Researcher: The target is a cytidine deaminase from Eubacteriales. Which part of it does the nanobody cover?

Modeller: A mostly helical surface near the N terminus, where hydrophobic side chains lie among charged ones. The structures, and whether each change strengthens or weakens binding, are computed predictions without experimental confirmation.

Researcher: The target sequence is: MDEKLIEDSITLARLMRDRAYVPYSHFPVGAVLAGDNGQLYGGCNVENSSFGLTNCAERTALFRAVAEGCKSFQLLVLTTVRKEAVTPCGACRQVLTEFAKELPVLYVNDDGERVWMDLTVLFPQAFALLDSNEKKEKSD

The starting nanobody is: QLQLVESGGGLVQAGGSLRLSCTASGSAYAMGWFRQGPGKEREFVAVIFIETGITYYVDSVKGRFTISRDNAKNTLYLQMNSLKSEDTAVYYCAAKIEGDKDFDYWGKGTRVTVSS

Co-folded model of the target and the binder:
């Protein structure tokens, strides 16, 4: 994966984080989906007083990308003010999996520390397949 | 040390156009425009990533503003068309040299006033 694409995506995700609508949690999240077309699609979380209607940053980025004609992706970047990595929630994983079976997810904190995750490991079908294939005798 | 000097601000009627310029003293990884309206926080307007050529705009200016760069002159431009009163702000040129840092270099700003 091109380091320039990663750096551009991180930069934009931080810019998007600053635009979040978070009057309830005060926890802004920025996201960028990098399309296979080389374009970047930004999103930030948009909260609602009915918490089930809150829209995550990564879904906002996805909906923007699809509306602009991009349906295949090579990278998701997430950024928050938290030091520890924040993973996409279950609903966001399900929505993202509709468009990408294998999607690298990068979390970046304010200190620039990078944490890589893989949607394949978190994808229920891929996880169940990995569990099935990886159900060998465990030893620690 | 990177120095940024903006120019091109002024008074313009609603519906009019202005072009802002920002001359940089050296190379940057990314350059952009931010603005601060009266009583508001500074907000992102547009960015260009120098090596990839990717541009990105805040939705409120998309289709009206165009960010561009003349690499030979180390000059960043913002073409602002169809200006609205809510575009009234001090516009800042900003730059970053490293991809995983925030924008660290800022100009002094150029004032844009859009009158009805």
């Amino acid at each position: 994966m091109d380091e320039k694409l990663i750096e551009d995506s991180i930069t934009l995700a931080r810019l998007m984080r600053d635009r979040a609508y978070v009057p309830y949690s005060h926890f802004p999240v920025g996201a960028v989906l990098a399309g296979d077309n080389g374009q970047l699609y930004g999103g930030c979380n948009v909260e609602n007083s009915s918490f089930g209607l809150t829209n995550c940053a990564e879904r906002t980025a996805l909906f923007r990308a699809v509306a602009e004609g991009c349906k295949s992706f090579q990278l998701l970047v997430l950024t928050t003010v938290r030091k520890e990595a924040v993973t996409p929630c279950g609903a966001c994983r399900q929505v993202l999996t509709e468009f990408a079976k294998e999607l690298p997810v990068l979390y970046v904190n304010d200190d620039g520390e990078r944490v890589w995750m893989d949607l394949t490991v978190l994808f229920p079908q891929a996880f169940a397949l990995l569990d099935s294939n990886e159900k060998k005798e465990k030893s620690d | 040390q990177l120095q940024l000097v903006e120019s091109g601000g002024g008074l313009v009627q609603a519906g009019g156009s202005l072009r802002l310029s920002c001359t940089a003293s050296g190379s940057a990884y990314a350059m952009g425009w931010f603005r601060q309206g009266p009583g508001k926080e500074r907000e992102f307007v547009a960015v260009i990533f120098i090596e990839t050529g990717i541009t990105y705009y805040v939705d409120s200016v998309k289709g009206r503003f165009t960010i561009s760069r003349d690499n030979a002159k180390n000059t960043l431009y913002l073409q602002m068309n169809s200006l609205k009163s809510e575009d009234t702000a001090v516009y800042y040129c900003a730059a970053k040299i490293e991809g995983d840092k925030d924008f660290d270099y800022w100009g002094k700003g150029t004032r844009v006033t859009v009158s009805s």

Numbering is sequential along each chain, with no antibody scheme. Calling the best design so far the baseline, what do Y56L and K101R do?

Modeller: The variant ranks far lower and has no reliable pose. Binder Y56 rests on target L12 and M16 and hydrogen-bonds to R64 and the G42 backbone, while binder K101 only grazes target R14. Leucine cannot make those bonds, which may explain the drop.

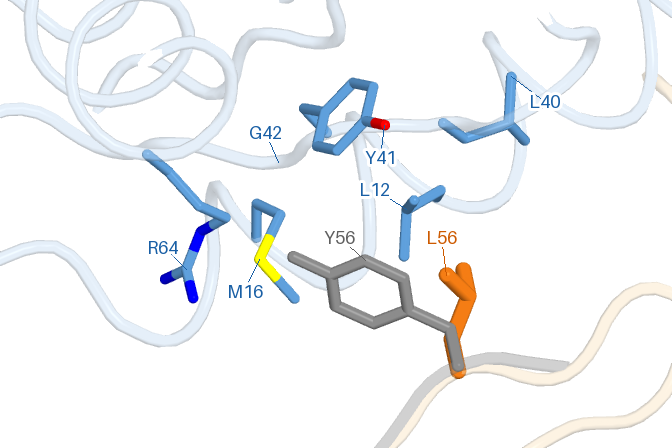
Y56L is overlaid on the baseline pose, old side chain gray and new orange, with target L12, M16, G42 and R64 in blue. These views use one predicted model apiece and draw its polar contacts as dashes; the text follows the consensus of the predictions, so the two can differ.

Researcher: What about I54E with F103H?

Modeller: Predicted binding is much weaker, with no dependable placement. Binder I54 covers target L40, and binder F103 covers target T11 and L15. Charged or polar replacements probably suit these largely nonpolar contacts poorly.

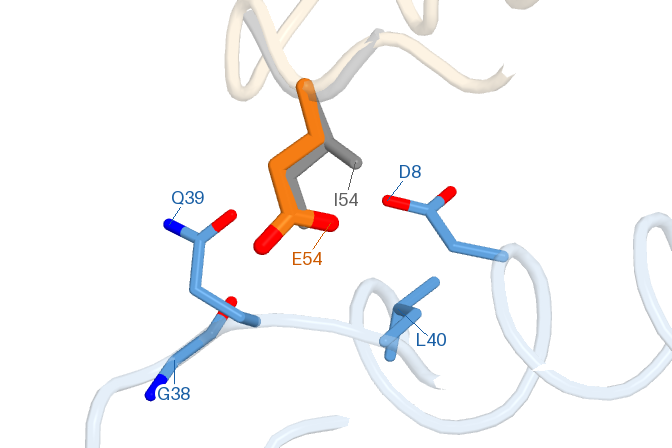
I54E is overlaid on the baseline pose near target D8 and L40.

Researcher: And Y56L with K101Q?

Modeller: This ranks far lower, again without a reliable pose. Leucine at 56 has now fared badly with different partners, suggesting that the tyrosine's packing and hydrogen bonds are missed.

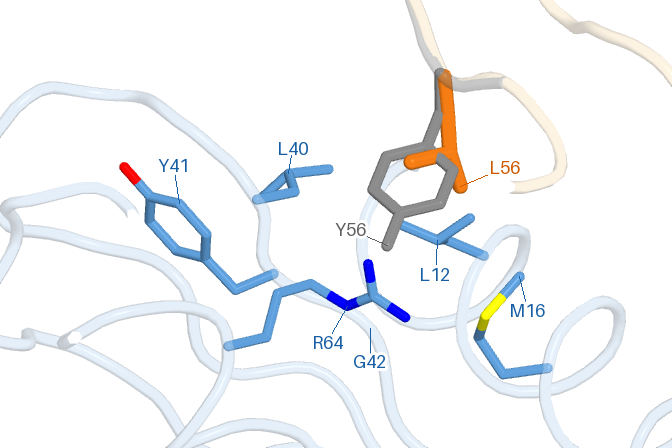
Y56L appears on the baseline pose beside target L12, M16 and G42.

Researcher: How do E98S and K101S fare?

Modeller: The variant ranks higher and becomes the baseline. Both positions lie in the binder's CDR3 loop. E98 has no stable contact, K101 merely brushes target R14, and neither serine holds a contact, so the interface doesn't explain the gain.

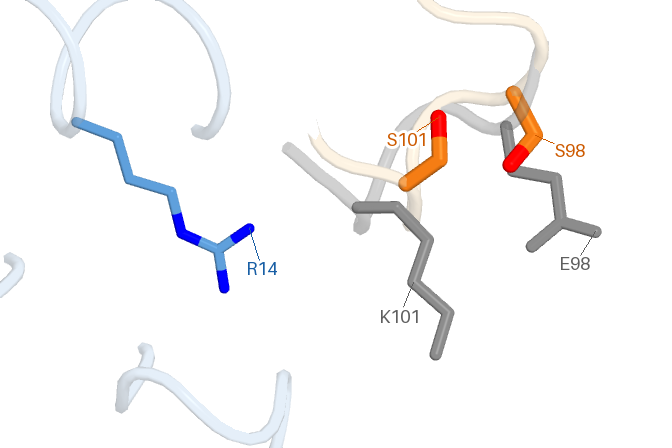
E98S and K101S are shown with target R14.

Researcher: What happens with E51S and K96V?

Modeller: The predicted effect is strongly negative. Binder S51 replaces a salt bridge to target K4 with a hydrogen bond, and V96 loses the hydrogen bond to target T11. Binder F44 and F103 also lose packing on target M16 and T11, respectively, suggesting a wider loosening.

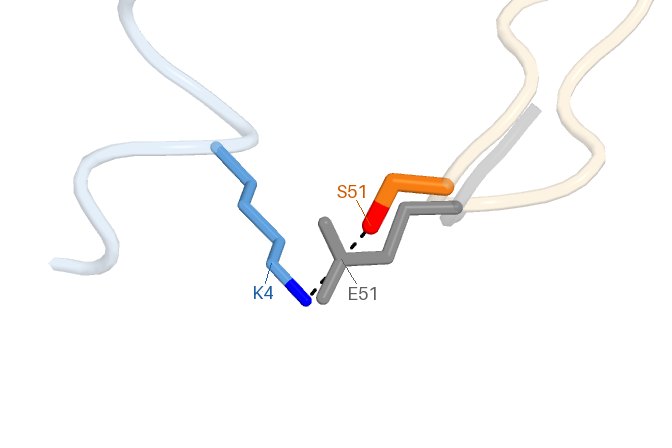
E51S is shown beside target K4.

Researcher: And Y56W with K96T?

Modeller: Predicted binding is about unchanged, so the baseline stays. Tryptophan keeps the packing on target L12 and M16, leans on R64, and hydrogen-bonds to the backbone of L40 instead of G42. Binder T96 lets go of target T11, while the binder's G99 backbone bonds to it. An aromatic hydrogen-bond donor seems acceptable at 56.

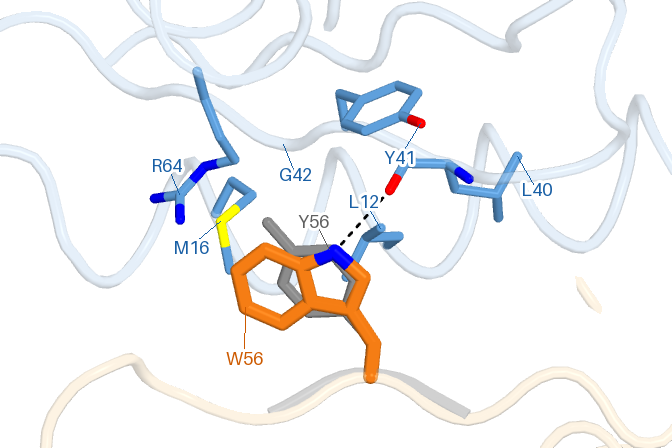
Y56W is shown among target L12, M16, L40 and R64.

Researcher: What do Y29P and F49Y do?

Modeller: The variant ranks far lower and cannot be placed reliably. Binder Y29 hydrogen-bonds to target E7 and D8, and binder F49 lies against target D8 and T11. Proline may distort the CDR1 loop, or the added hydroxyl at 49 may not fit.

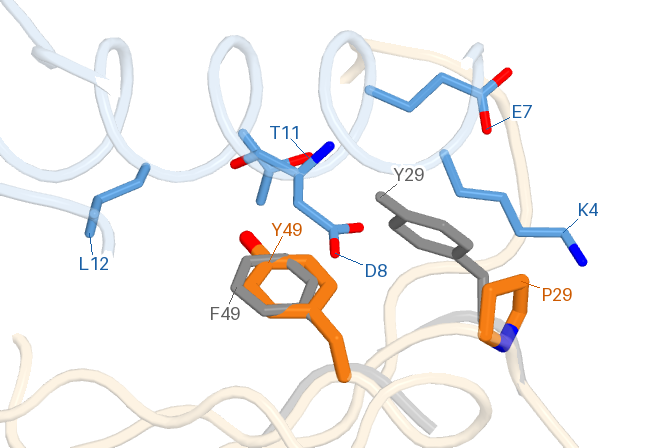
Y29P and F49Y are overlaid on the baseline pose near target E7, D8 and T11.

Researcher: How about I97L, D100E and S101K?

Modeller: Predicted binding is weaker. Binder positions 97 and 101 have no lasting contact before or after, and either acid at 100 sits near the like charge of target E7. Binder Y56 loses its hydrogen bond to target R64, a possible indirect cost.

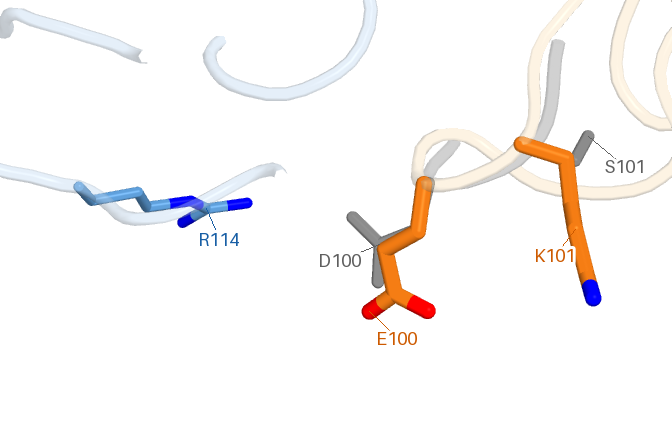
D100E and S101K are shown with target R114.

Researcher: And T52H with Y56F?

Modeller: That ranks far lower, with no trustworthy pose. Binder T52 hydrogen-bonds to target D8, where histidine may be too bulky. Phenylalanine keeps the ring at 56 but lacks the hydroxyl for bonding to target G42 and R64. Either substitution could be responsible.

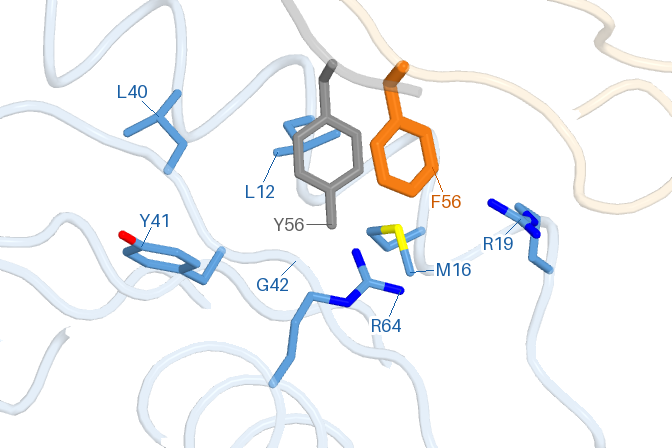
Y56F is shown with target L12, M16, G42 and R64.

Researcher: What comes of E51D and F103H?

Modeller: The predicted effect is negative. Aspartate preserves the salt bridge to target K4, but histidine gives up the packing on target T11 and L15, the likelier cost. Binder V58 also leaves target R19, and binder K96 loses its hydrogen bond to target T11.

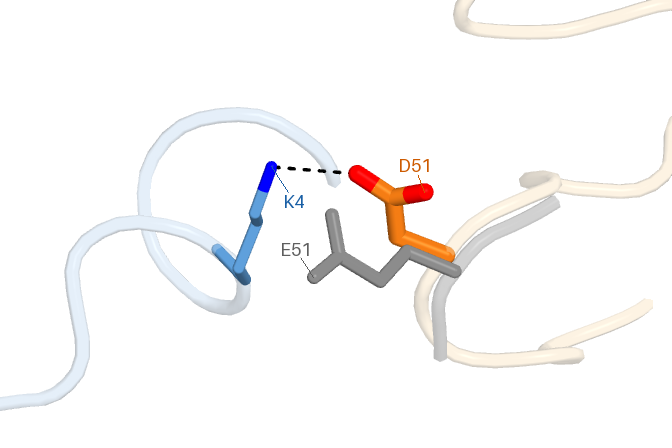
E51D is shown beside target K4.

Researcher: What about E51L, I54L and I97L?

Modeller: The variant is predicted to bind much more weakly, and its placement is uncertain. Leucine at 51 cannot form the salt bridge to target K4, and at 54 it changes the shape presented to target L40. Binder I97 has no stable contact to lose.

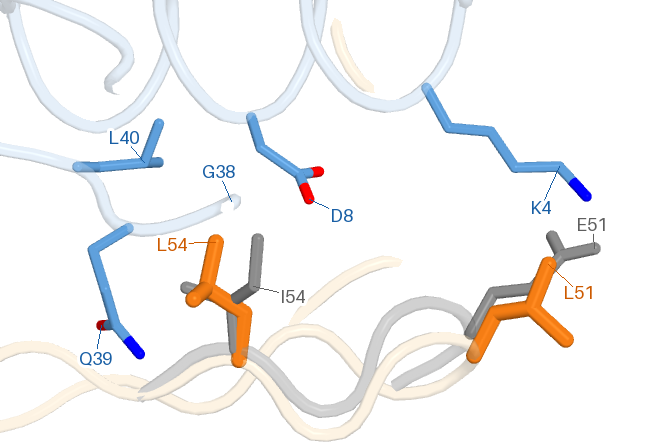
E51L and I54L appear on the baseline pose near target K4 and L40.

Researcher: And G99S with D100E?

Modeller: This ranks far higher and becomes the baseline. Binder G99 only skims target E7 and T11, whereas serine packs against E7 and hydrogen-bonds to it. Binder E100 stays near that same target acid. The new serine contact is a plausible reason, though no variant isolates it.

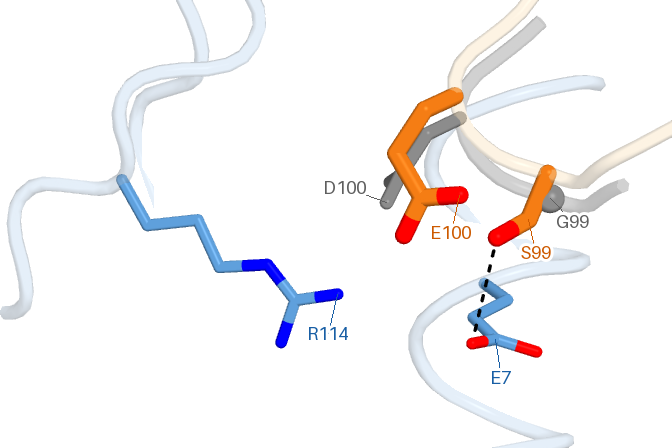
G99S and D100E are shown with target E7 and R114.

Researcher: How do T52R and S101G fare?

Modeller: Predicted binding is much weaker. Arginine turns the hydrogen bond to target D8 into a salt bridge and reaches L5 as well as K4, while the glycine backbone bonds to target R14. However, binder I54 comes off target L40. The larger side chain may displace useful packing.

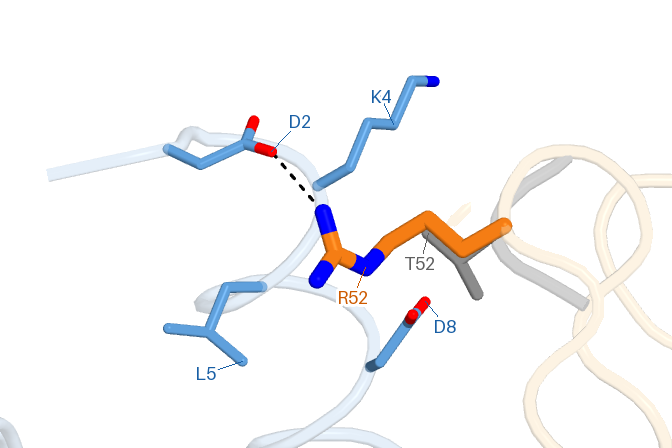
T52R is shown with target K4, L5 and D8.

Researcher: What do Y29K and F49R do?

Modeller: The predicted effect is strongly negative, leaving no reliable pose. Positive charges might seem suited to target E7 and D8, but they replace rings that lie against the helix at E7, D8 and T11. Charge apparently cannot make up for that fit.

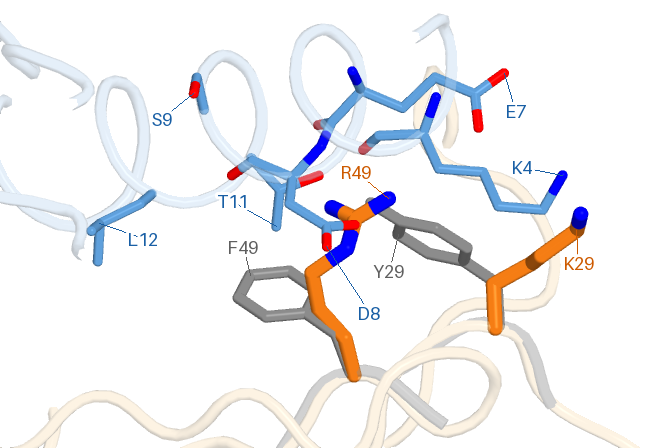
Y29K and F49R are overlaid on the baseline pose near target E7, D8 and T11.

Researcher: And Y29Q, K96T and D102E?

Modeller: The variant is predicted to bind more tightly and becomes the baseline. Glutamine hydrogen-bonds to target D8 and T11, where tyrosine engaged E7 and D8. Threonine removes a positive charge near target R14 and only grazes T11. Binder position 102, without a stable contact in the previous baseline, gains a salt bridge to target R17, albeit near D18. Binder S99 trades its hydrogen bond to target E7 for packing on I10 and a backbone bond to R14. The credit cannot be divided.

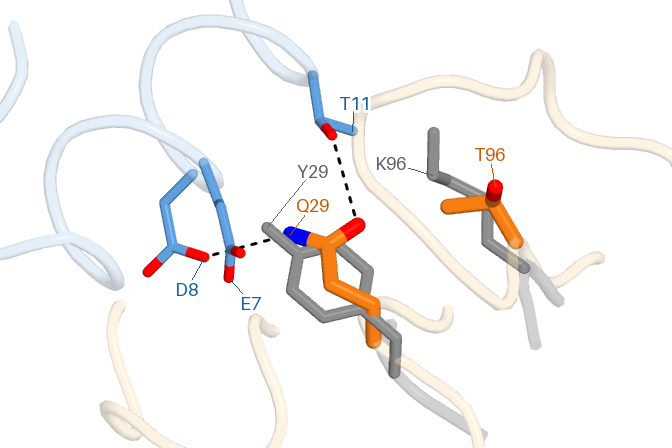
Y29Q and K96T are shown with target E7, D8 and T11.

Researcher: What about F49Y, T96V and S101R?

Modeller: This ranks far lower, with no dependable placement. Binder F49 now lies against target D8, T11 and L12. Binder T96 makes little contact, and the S101 backbone bonds to target R14. Both variants containing F49Y fare badly, so the hydroxyl is suspect, though never tested alone.

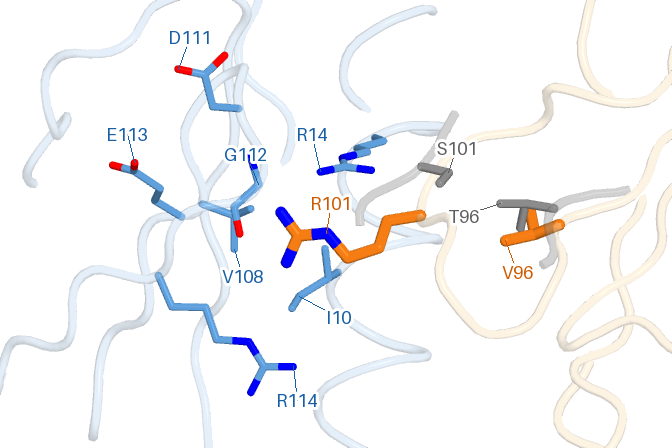
T96V and S101R appear on the baseline pose near target I10, R14 and D111.

Researcher: What happens with S98E, S99G and S101K?

Modeller: Restoring these starting residues makes predicted binding weaker. Binder E98 gains a salt bridge to target K4 but approaches E7, and binder K101 adds contacts with target D110 and D111. Glycine loses serine's contacts with target E7, I10 and R14, and binder E102 loses its bridge to target R17. Those losses seem to outweigh the gains.

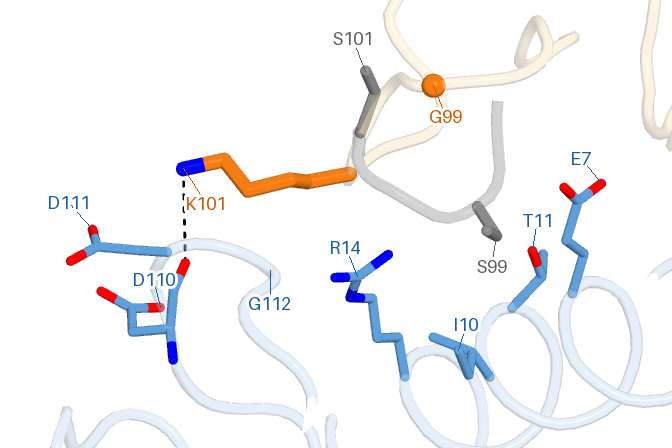
S99G and S101K are shown with target E7, I10, R14 and D111.

Researcher: And Y56D with F103D?

Modeller: The variant ranks far lower and lacks a reliable pose. The original rings cover target L12 and M16, and T11 and L15, respectively. Short, charged aspartates probably cannot replace that packing and are costly to bury.

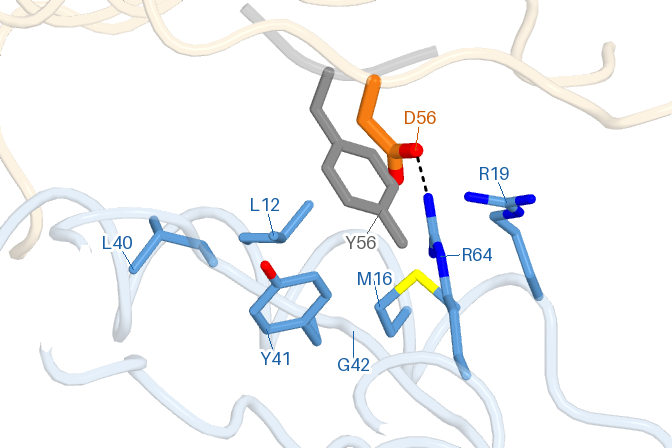
Y56D is shown with target L12, M16, G42 and R64.

Researcher: Which design is best overall?

Modeller: The one carrying Y29Q, K96T, E98S, G99S, D100E, K101S and D102E. It ranks far higher than the start, with a confidently predicted interface.

Its sequence is: QLQLVESGGGLVQAGGSLRLSCTASGSAQAMGWFRQGPGKEREFVAVIFIETGITYYVDSVKGRFTISRDNAKNTLYLQMNSLKSEDTAVYYCAATISSESEFDYWGKGTRVTVSS

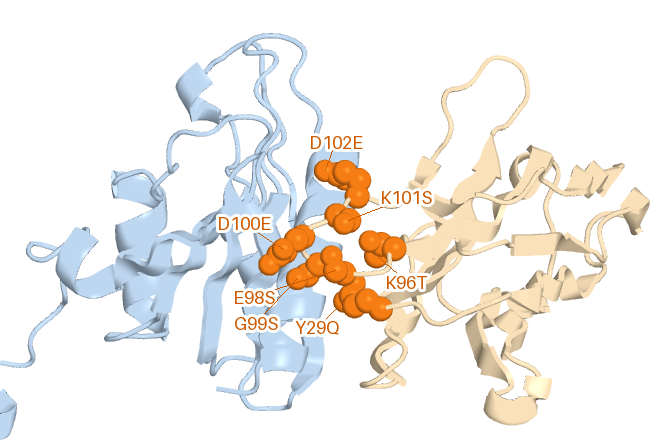
The whole complex shows the target in pale blue and the binder in pale orange, with substituted side chains as orange spheres.

Researcher: What does this target want from a binder?

Modeller: The predictions favor a hydrophobic center, with binder F34, F44, V47 and F103 around target L15, binder F49 against target D8, T11 and L12, and binder I54 on target L40. Position 56 appears to need an aromatic hydrogen-bond donor over target L12 and M16.

At the rim, they favor binder acids at 51, 59 and 102 facing target K4, R64 and R17, respectively, and binder K62 facing target E68. Neutral polar residues suit the helix, with binder Q29 and T52 at target D8 and binder S99 at target E7 and I10.

They disfavor shrinking or charging the central rings, adding a hydroxyl at 49, putting bulk at 52 and removing the acid at 51. Because the substitutions come in groups, each single-position preference remains an inference.